The target is a single-stranded DNA-binding protein from Frankiaceae: MHGMIDCTIAGYVSHKVHIGDLRRRSGIWAAIPLGLRLPDRVTSEGVREGKMRYFTVKAYDNLATQVRDASLNIADWLVIRVADIQTNLWTDRENGRPRAGIDIIAASIEFRPDRDRVAHFTAGLTSSR

The starting design is a 72-residue minibinder with four helices: NDYVSEESARKYNELIDDDDFYDRLEAILERRGVTSPERIADVIYDIFEELGIESSDLYVSIAINVGIEALQ

The site lies mostly on the target's strands. Binder helices 3 and 4 surround target W90, and acidic side chains on helix 3 pair with R93 in a target loop. Helix 4 also runs past target H15, P33, T56, K58 and W29, while helices 1 and 2 reach target K16, H18 and R23. All structures and changes in binding described here are computed, not measured. Each candidate is made from, and compared with, the best design so far, called the parent.

Candidate 1 carries Y22E, A41L, Y45V and E69D. Binder Y22 has no steady contact, A41 and Y45 lie against target W90, and E69 meets target W29, K58 and Y60. The candidate is predicted to bind far worse. It cannot be placed reliably on the target, so its contacts are unknown and no single mutation can be blamed.

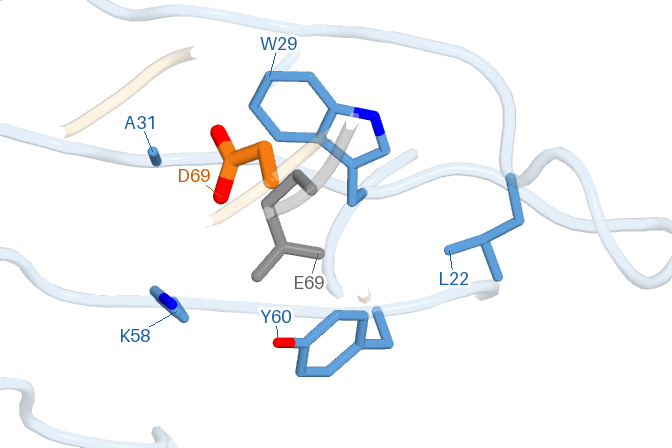
E69D is overlaid on the parent's pose near target W29, K58 and Y60, with the old side chain gray, the new one orange and target residues blue. Dashes in these pictures mark polar contacts in a single prediction; the text goes by what most predictions agree on, which may be fewer bonds.

Candidate 2 combines Y12P, D42N, Y45L and Q72E. Binder Y12 makes no lasting contact, D42 pairs with target R93, Y45 touches target W90 and R93, and Q72 bonds through its backbone to target R23 and R24. It ranks far lower, with no dependable pose. Proline may break helix 1, and the hold on target W90 and R93 may also suffer.

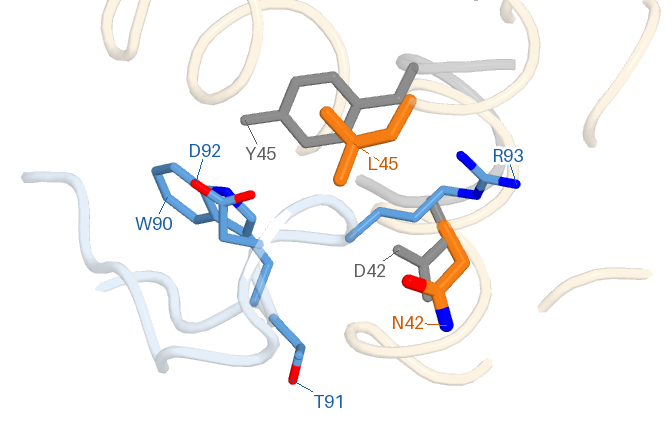
Y45L and D42N are shown with target W90, T91, D92 and R93.

Candidate 3 makes one mutation in helix 4, L58Y, where the leucine rests on target H15 and Y54. It is predicted to bind better and becomes the parent. The tyrosine lies against target H15 and P33, where a flat ring plausibly fits well. Elsewhere, binder Y22 and D23 pick up target R23, while binder E38 loses its hydrogen bonds to target T91.

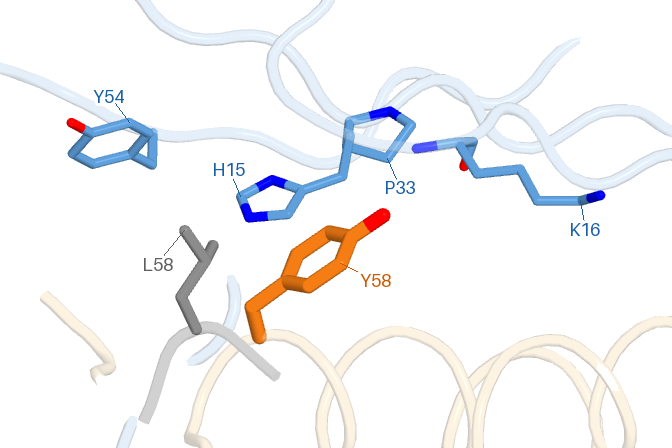
L58Y is shown with target H15, K16, P33 and Y54.

Candidate 4 is E69I. This helix 4 glutamate touches target W29, forms a salt bridge with K58 and hydrogen-bonds to Y60. The mutation is expected to hurt. Isoleucine reaches target W29 and K58 but can make neither polar interaction, which probably accounts for the drop.

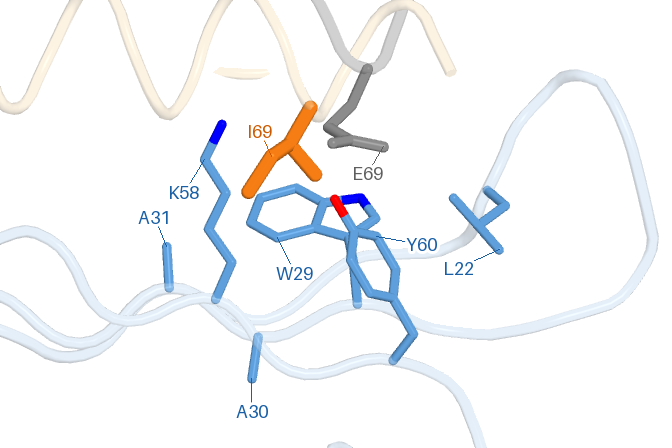
E69I is shown with target L22, W29, K58 and Y60.

Candidate 5, E26L, replaces a helix 2 glutamate that pairs with target R23. The change is predicted to be tolerated, ranking about the same, and is not kept. Leucine finds no steady partner, but binder E30 now pairs with target R23, so a neighbouring acid may be standing in.

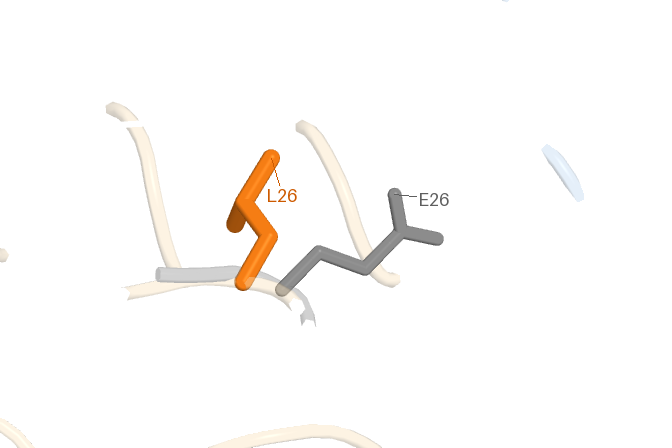
E26L is shown with the parent overlaid on the new pose and no target residue near enough to draw.

Candidate 6 joins E26L to E38W, V66N and A70D. Binder E26 pairs with target R23, which A70 only grazes. Binder E38 meets target L89 and W90, and V66 sits on target H18 and W29. The set is predicted to be very damaging and yields no reliable pose. Since E26L alone is neutral, the cause likely involves the others, perhaps the loss of valine's nonpolar contact with two rings.

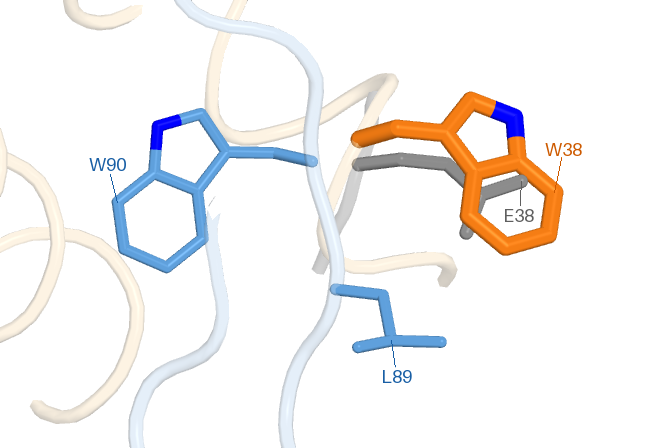
E38W is shown with target L89 and W90.

Candidate 7 is D57I in helix 4. The aspartate forms a salt bridge with target R99 but sits near the like charge of target D92. Predicted binding is essentially unchanged, and the parent stays. Isoleucine leans on target W90 and R99, so nonpolar contact and relief from repulsion may offset the lost bridge.

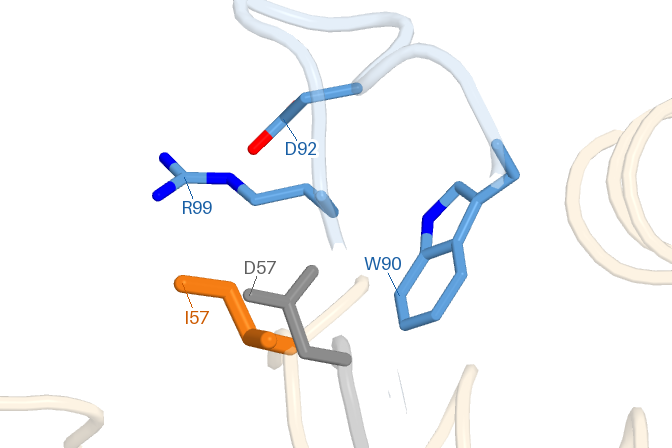
D57I is shown with target W90, D92 and R99.

Candidate 8 brings E38Y, D46P, E49M and E69N. Binder E38 meets target L89 and W90, D46 and E49 pair with target R93, and E69 pairs with target K58. It ranks far below the parent. All three salt bridges disappear, as does the backbone bond to target L89, though binder N69 still bonds to target Y60. Lost charge pairing and a proline inside helix 3 are both plausible causes.

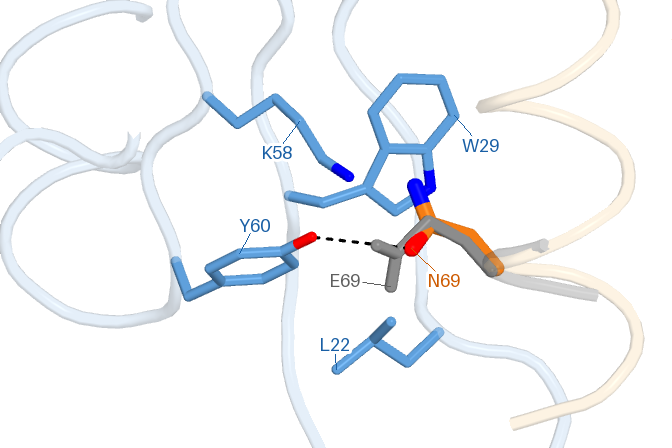
E69N is shown with target L22, W29, K58 and Y60.

Candidate 9 has Y22F, D23I, D57N and V60K. Binder Y22 hydrogen-bonds to target W29, D23 and D57 pair with target R23 and R99 respectively, and V60 touches target W90. Together they are expected to hurt badly. Those polar links go, binder K60 hardly reaches target W90, and binder Y45 leaves that ring too. A charged side chain may disturb the nonpolar cluster around the tryptophan.

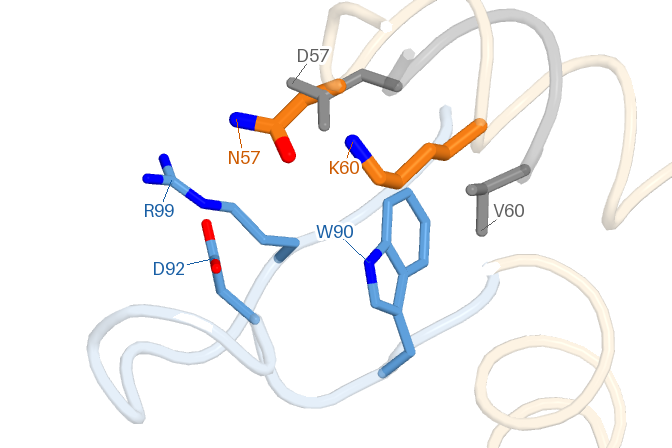
D57N and V60K are shown with target W90, D92 and R99.

Candidate 10 introduces A41L, D57N, Y58N and N65S. In that order, the old residues contact target W90; R99; H15 and P33; and W29, K58 and D103. Predicted binding is far worse. The pose shifts, binder N58 touches only target Y54, and binder S65 keeps a bond to target D103 but leaves W29. The smaller helix 4 side chains may fill the site poorly, although the larger residue at 41 could also contribute.

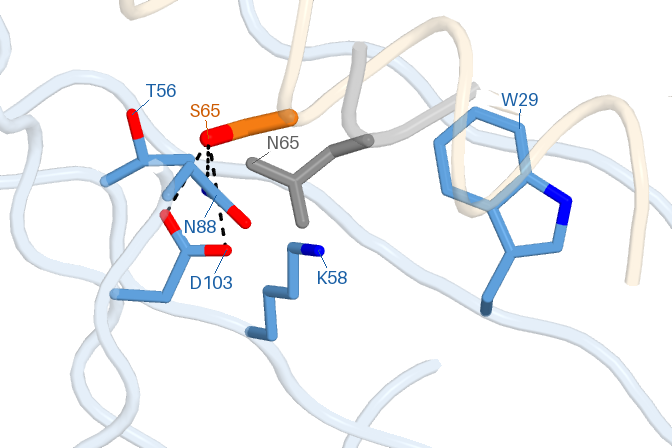
N65S is shown with target W29, T56, K58, N88 and D103.

Candidate 11 is A41Y, at a helix 3 alanine lying against target W90. It ranks far lower. Tyrosine keeps that contact and adds a hydrogen bond to target N88, while binder P37 loses its contact with N88. The contacts alone do not explain so large a drop; the position may have little room for a ring.

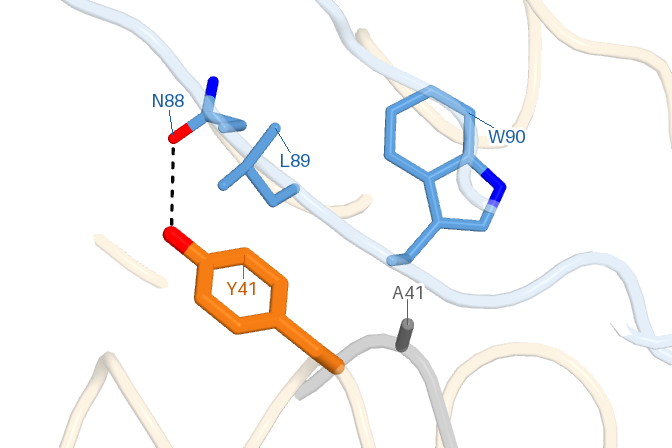
A41Y is shown with target N88, L89 and W90.

Candidate 12, D46Y, changes one of the helix 3 acids paired with target R93. It is predicted to be very damaging. The tyrosine makes no steady contact, and binder D42 also loses its salt bridge to R93. This suggests that the acids hold the arginine as a group, with D46 an important member.

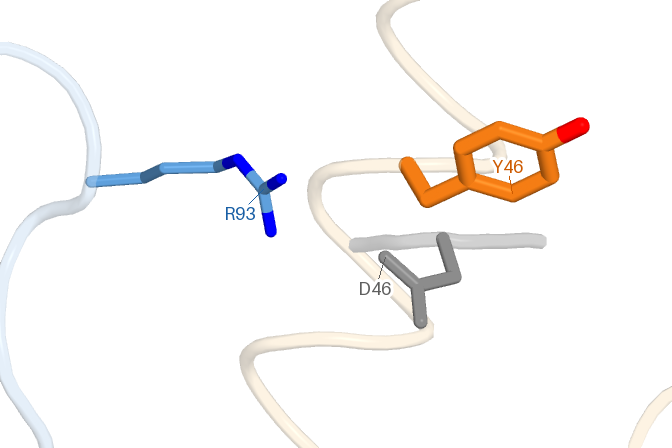
D46Y is shown with target R93.

Candidate 13 combines E38D, Y58M, S61N and I68K. Binder E38 meets target L89 and W90, Y58 lies on target H15 and P33, S61 touches target W90, and I68 only brushes target N88. The candidate is predicted to bind better, and all four mutations pass into the new parent.

Binder D38 adds hydrogen bonds to target T91, and M58 spans target H15, P33 and Y54. Binder N61 hydrogen-bonds to target T56, N88 and D103 while resting on W90 and G101. Binder K68 bonds to target N88, despite the like charge of target K58 nearby. An amide both donates and accepts hydrogen bonds, which may suit the polar patch facing position 61, but no mutation here is tested alone.

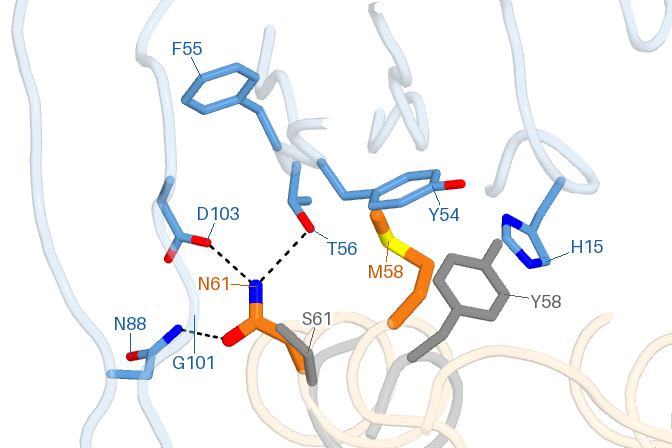
Y58M and S61N are shown with target H15, Y54, T56, N88, G101 and D103.

Candidate 14 carries E26M, V66A, E69D and L71P. Binder E26 pairs with target R23, V66 sits on target H18 and W29, E69 meets target W29 and Y60, and the L71 backbone bonds to target R24. It ranks far lower. Binder M26 loses the salt bridge, A66 keeps only target W29, D69 turns to target R24, and P71 touches target Y60. The end of helix 4 seems to settle into a poorer fit.

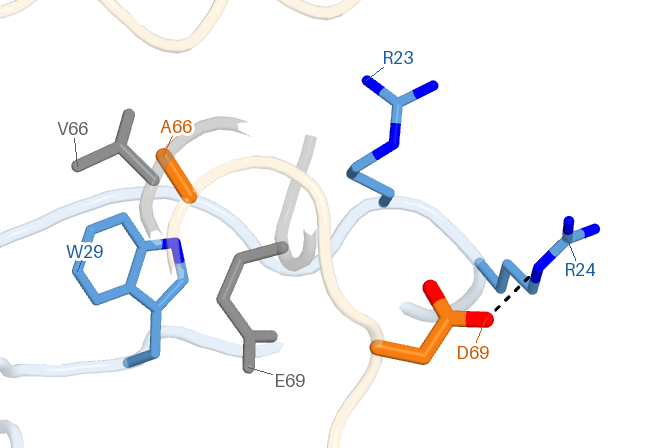
E69D and V66A are shown near target R23, R24 and W29, with the parent overlaid on the new pose.

Candidate 15 has D23H, E26V, E30I and N61D. The three helix 2 acids pair with target R23 or R24, and binder N61 bonds to target T56, N88 and D103. The combination is expected to hurt greatly. The salt bridges vanish, and binder D61 keeps only the N88 hydrogen bond while facing the negative charge of target D103. Either electrostatic change could be responsible.

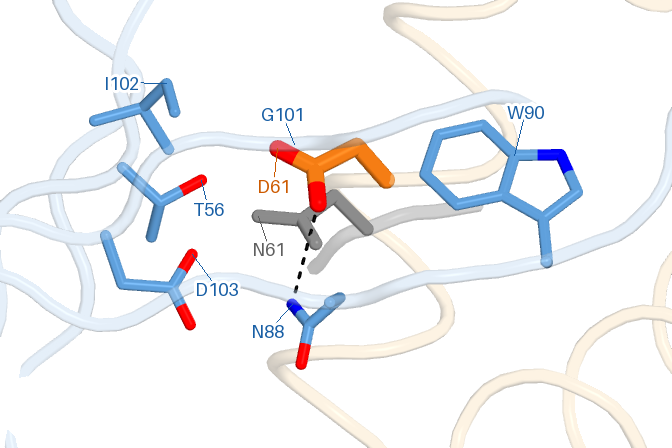
N61D is shown with target T56, N88, W90 and D103.

Candidate 16 is A70L, near the end of helix 4, where alanine just grazes target R23 and R24. It is predicted to bind much worse. Leucine gains no real contact, while binder Y22 and D23 lose their contacts with target R23 and binder E30 loses its bridge to target R24. The added bulk may push these arginines away from helix 2.

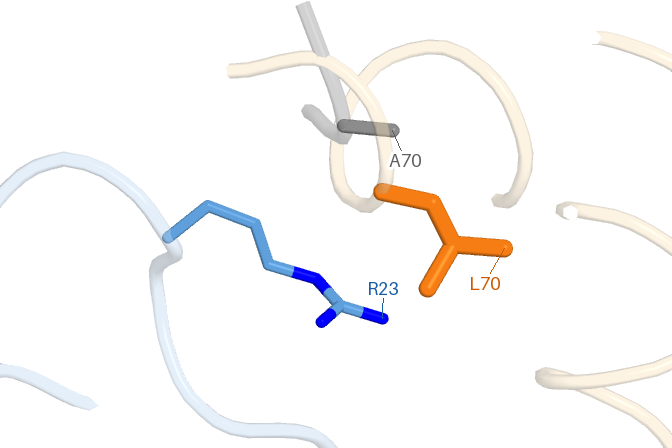
A70L is shown with target R23.

Candidate 17 brings E49F, N61F, I62T and A70V. Binder E49 pairs with target R93, N61 bonds to target T56, N88 and D103, I62 rests on target P33 and T56, and A70 skims target R23 and R24. It ranks far below the parent. Binder F61 contacts target F55, T56, W90, G101 and I102 but makes no hydrogen bonds, and the other new residues touch little or nothing. Extra nonpolar contact apparently cannot repay the combined losses.

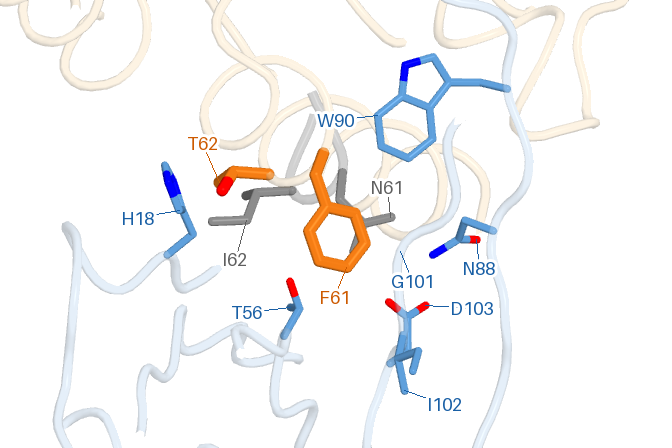
N61F and I62T are shown with target H18, T56, N88, W90 and D103.

Candidate 18 combines D23L, Y45M, D46S and Q72F. Binder D23 and D46 pair with target R23 and R93 respectively, Y45 hydrogen-bonds to target W90, and the Q72 backbone bonds to target R24. The set is predicted to be very damaging. Binder M45 still lies against target W90 and R93, but all those polar links are gone. Losing D46 probably contributes, given the result for D46Y.

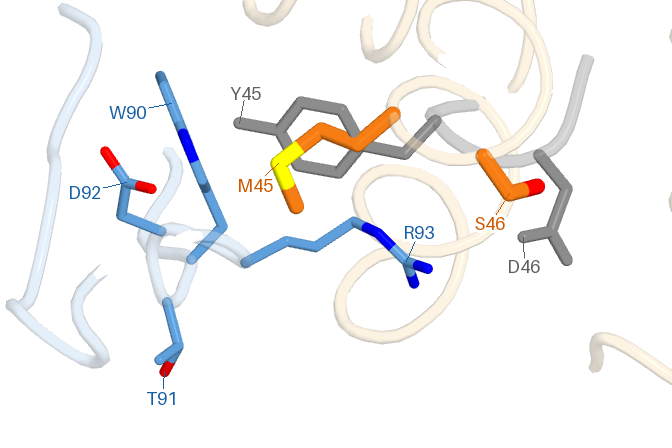
Y45M and D46S are shown with target W90, T91, D92 and R93.

The best design overall is candidate 13, which is predicted to bind far better than the start and has a confidently modelled interface. It differs from the start by E38D, L58M (by way of tyrosine), S61N and I68K.

Its sequence is: NDYVSEESARKYNELIDDDDFYDRLEAILERRGVTSPDRIADVIYDIFEELGIESSDMYVNIAINVGKEALQ

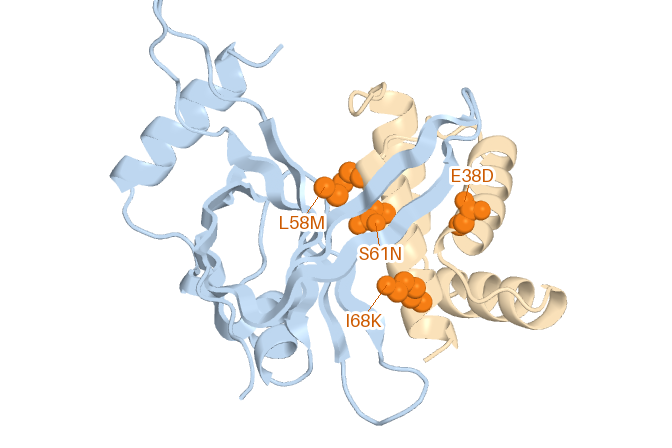
The final complex is shown with the target pale blue, the binder pale orange and the side chains that differ from the start as orange spheres.

The predictions favor a binder that encloses target W90 with A41, Y45, V60 and I64, and offers acids to the target's loop arginines: D42, D46 and E49 for R93, and D23, E26 and E30 for R23 and R24. Binder E26 or D57 can be swapped singly for a nonpolar residue at little predicted cost, whereas the swaps tried at D46 and E69 are expected to hurt.

Along helix 4, they favor methionine or tyrosine at 58 against target H15 and P33, a nonpolar V66 on target H18 and W29, and glutamate at 69 beside target W29 and Y60. The best design has asparagines at 61 and 65 for the target's polar patch of T56, K58, N88 and D103, with binder D38 and K68 adding hydrogen bonds. Support for these four, and for M58 and V66, comes only from grouped mutations.

The predictions argue against bulky side chains at binder A41 and A70. With less certainty, they also argue against prolines within helices, a charge at position 60 next to target W90, an acid at 61 facing target D103, and removing several arginine partners at once.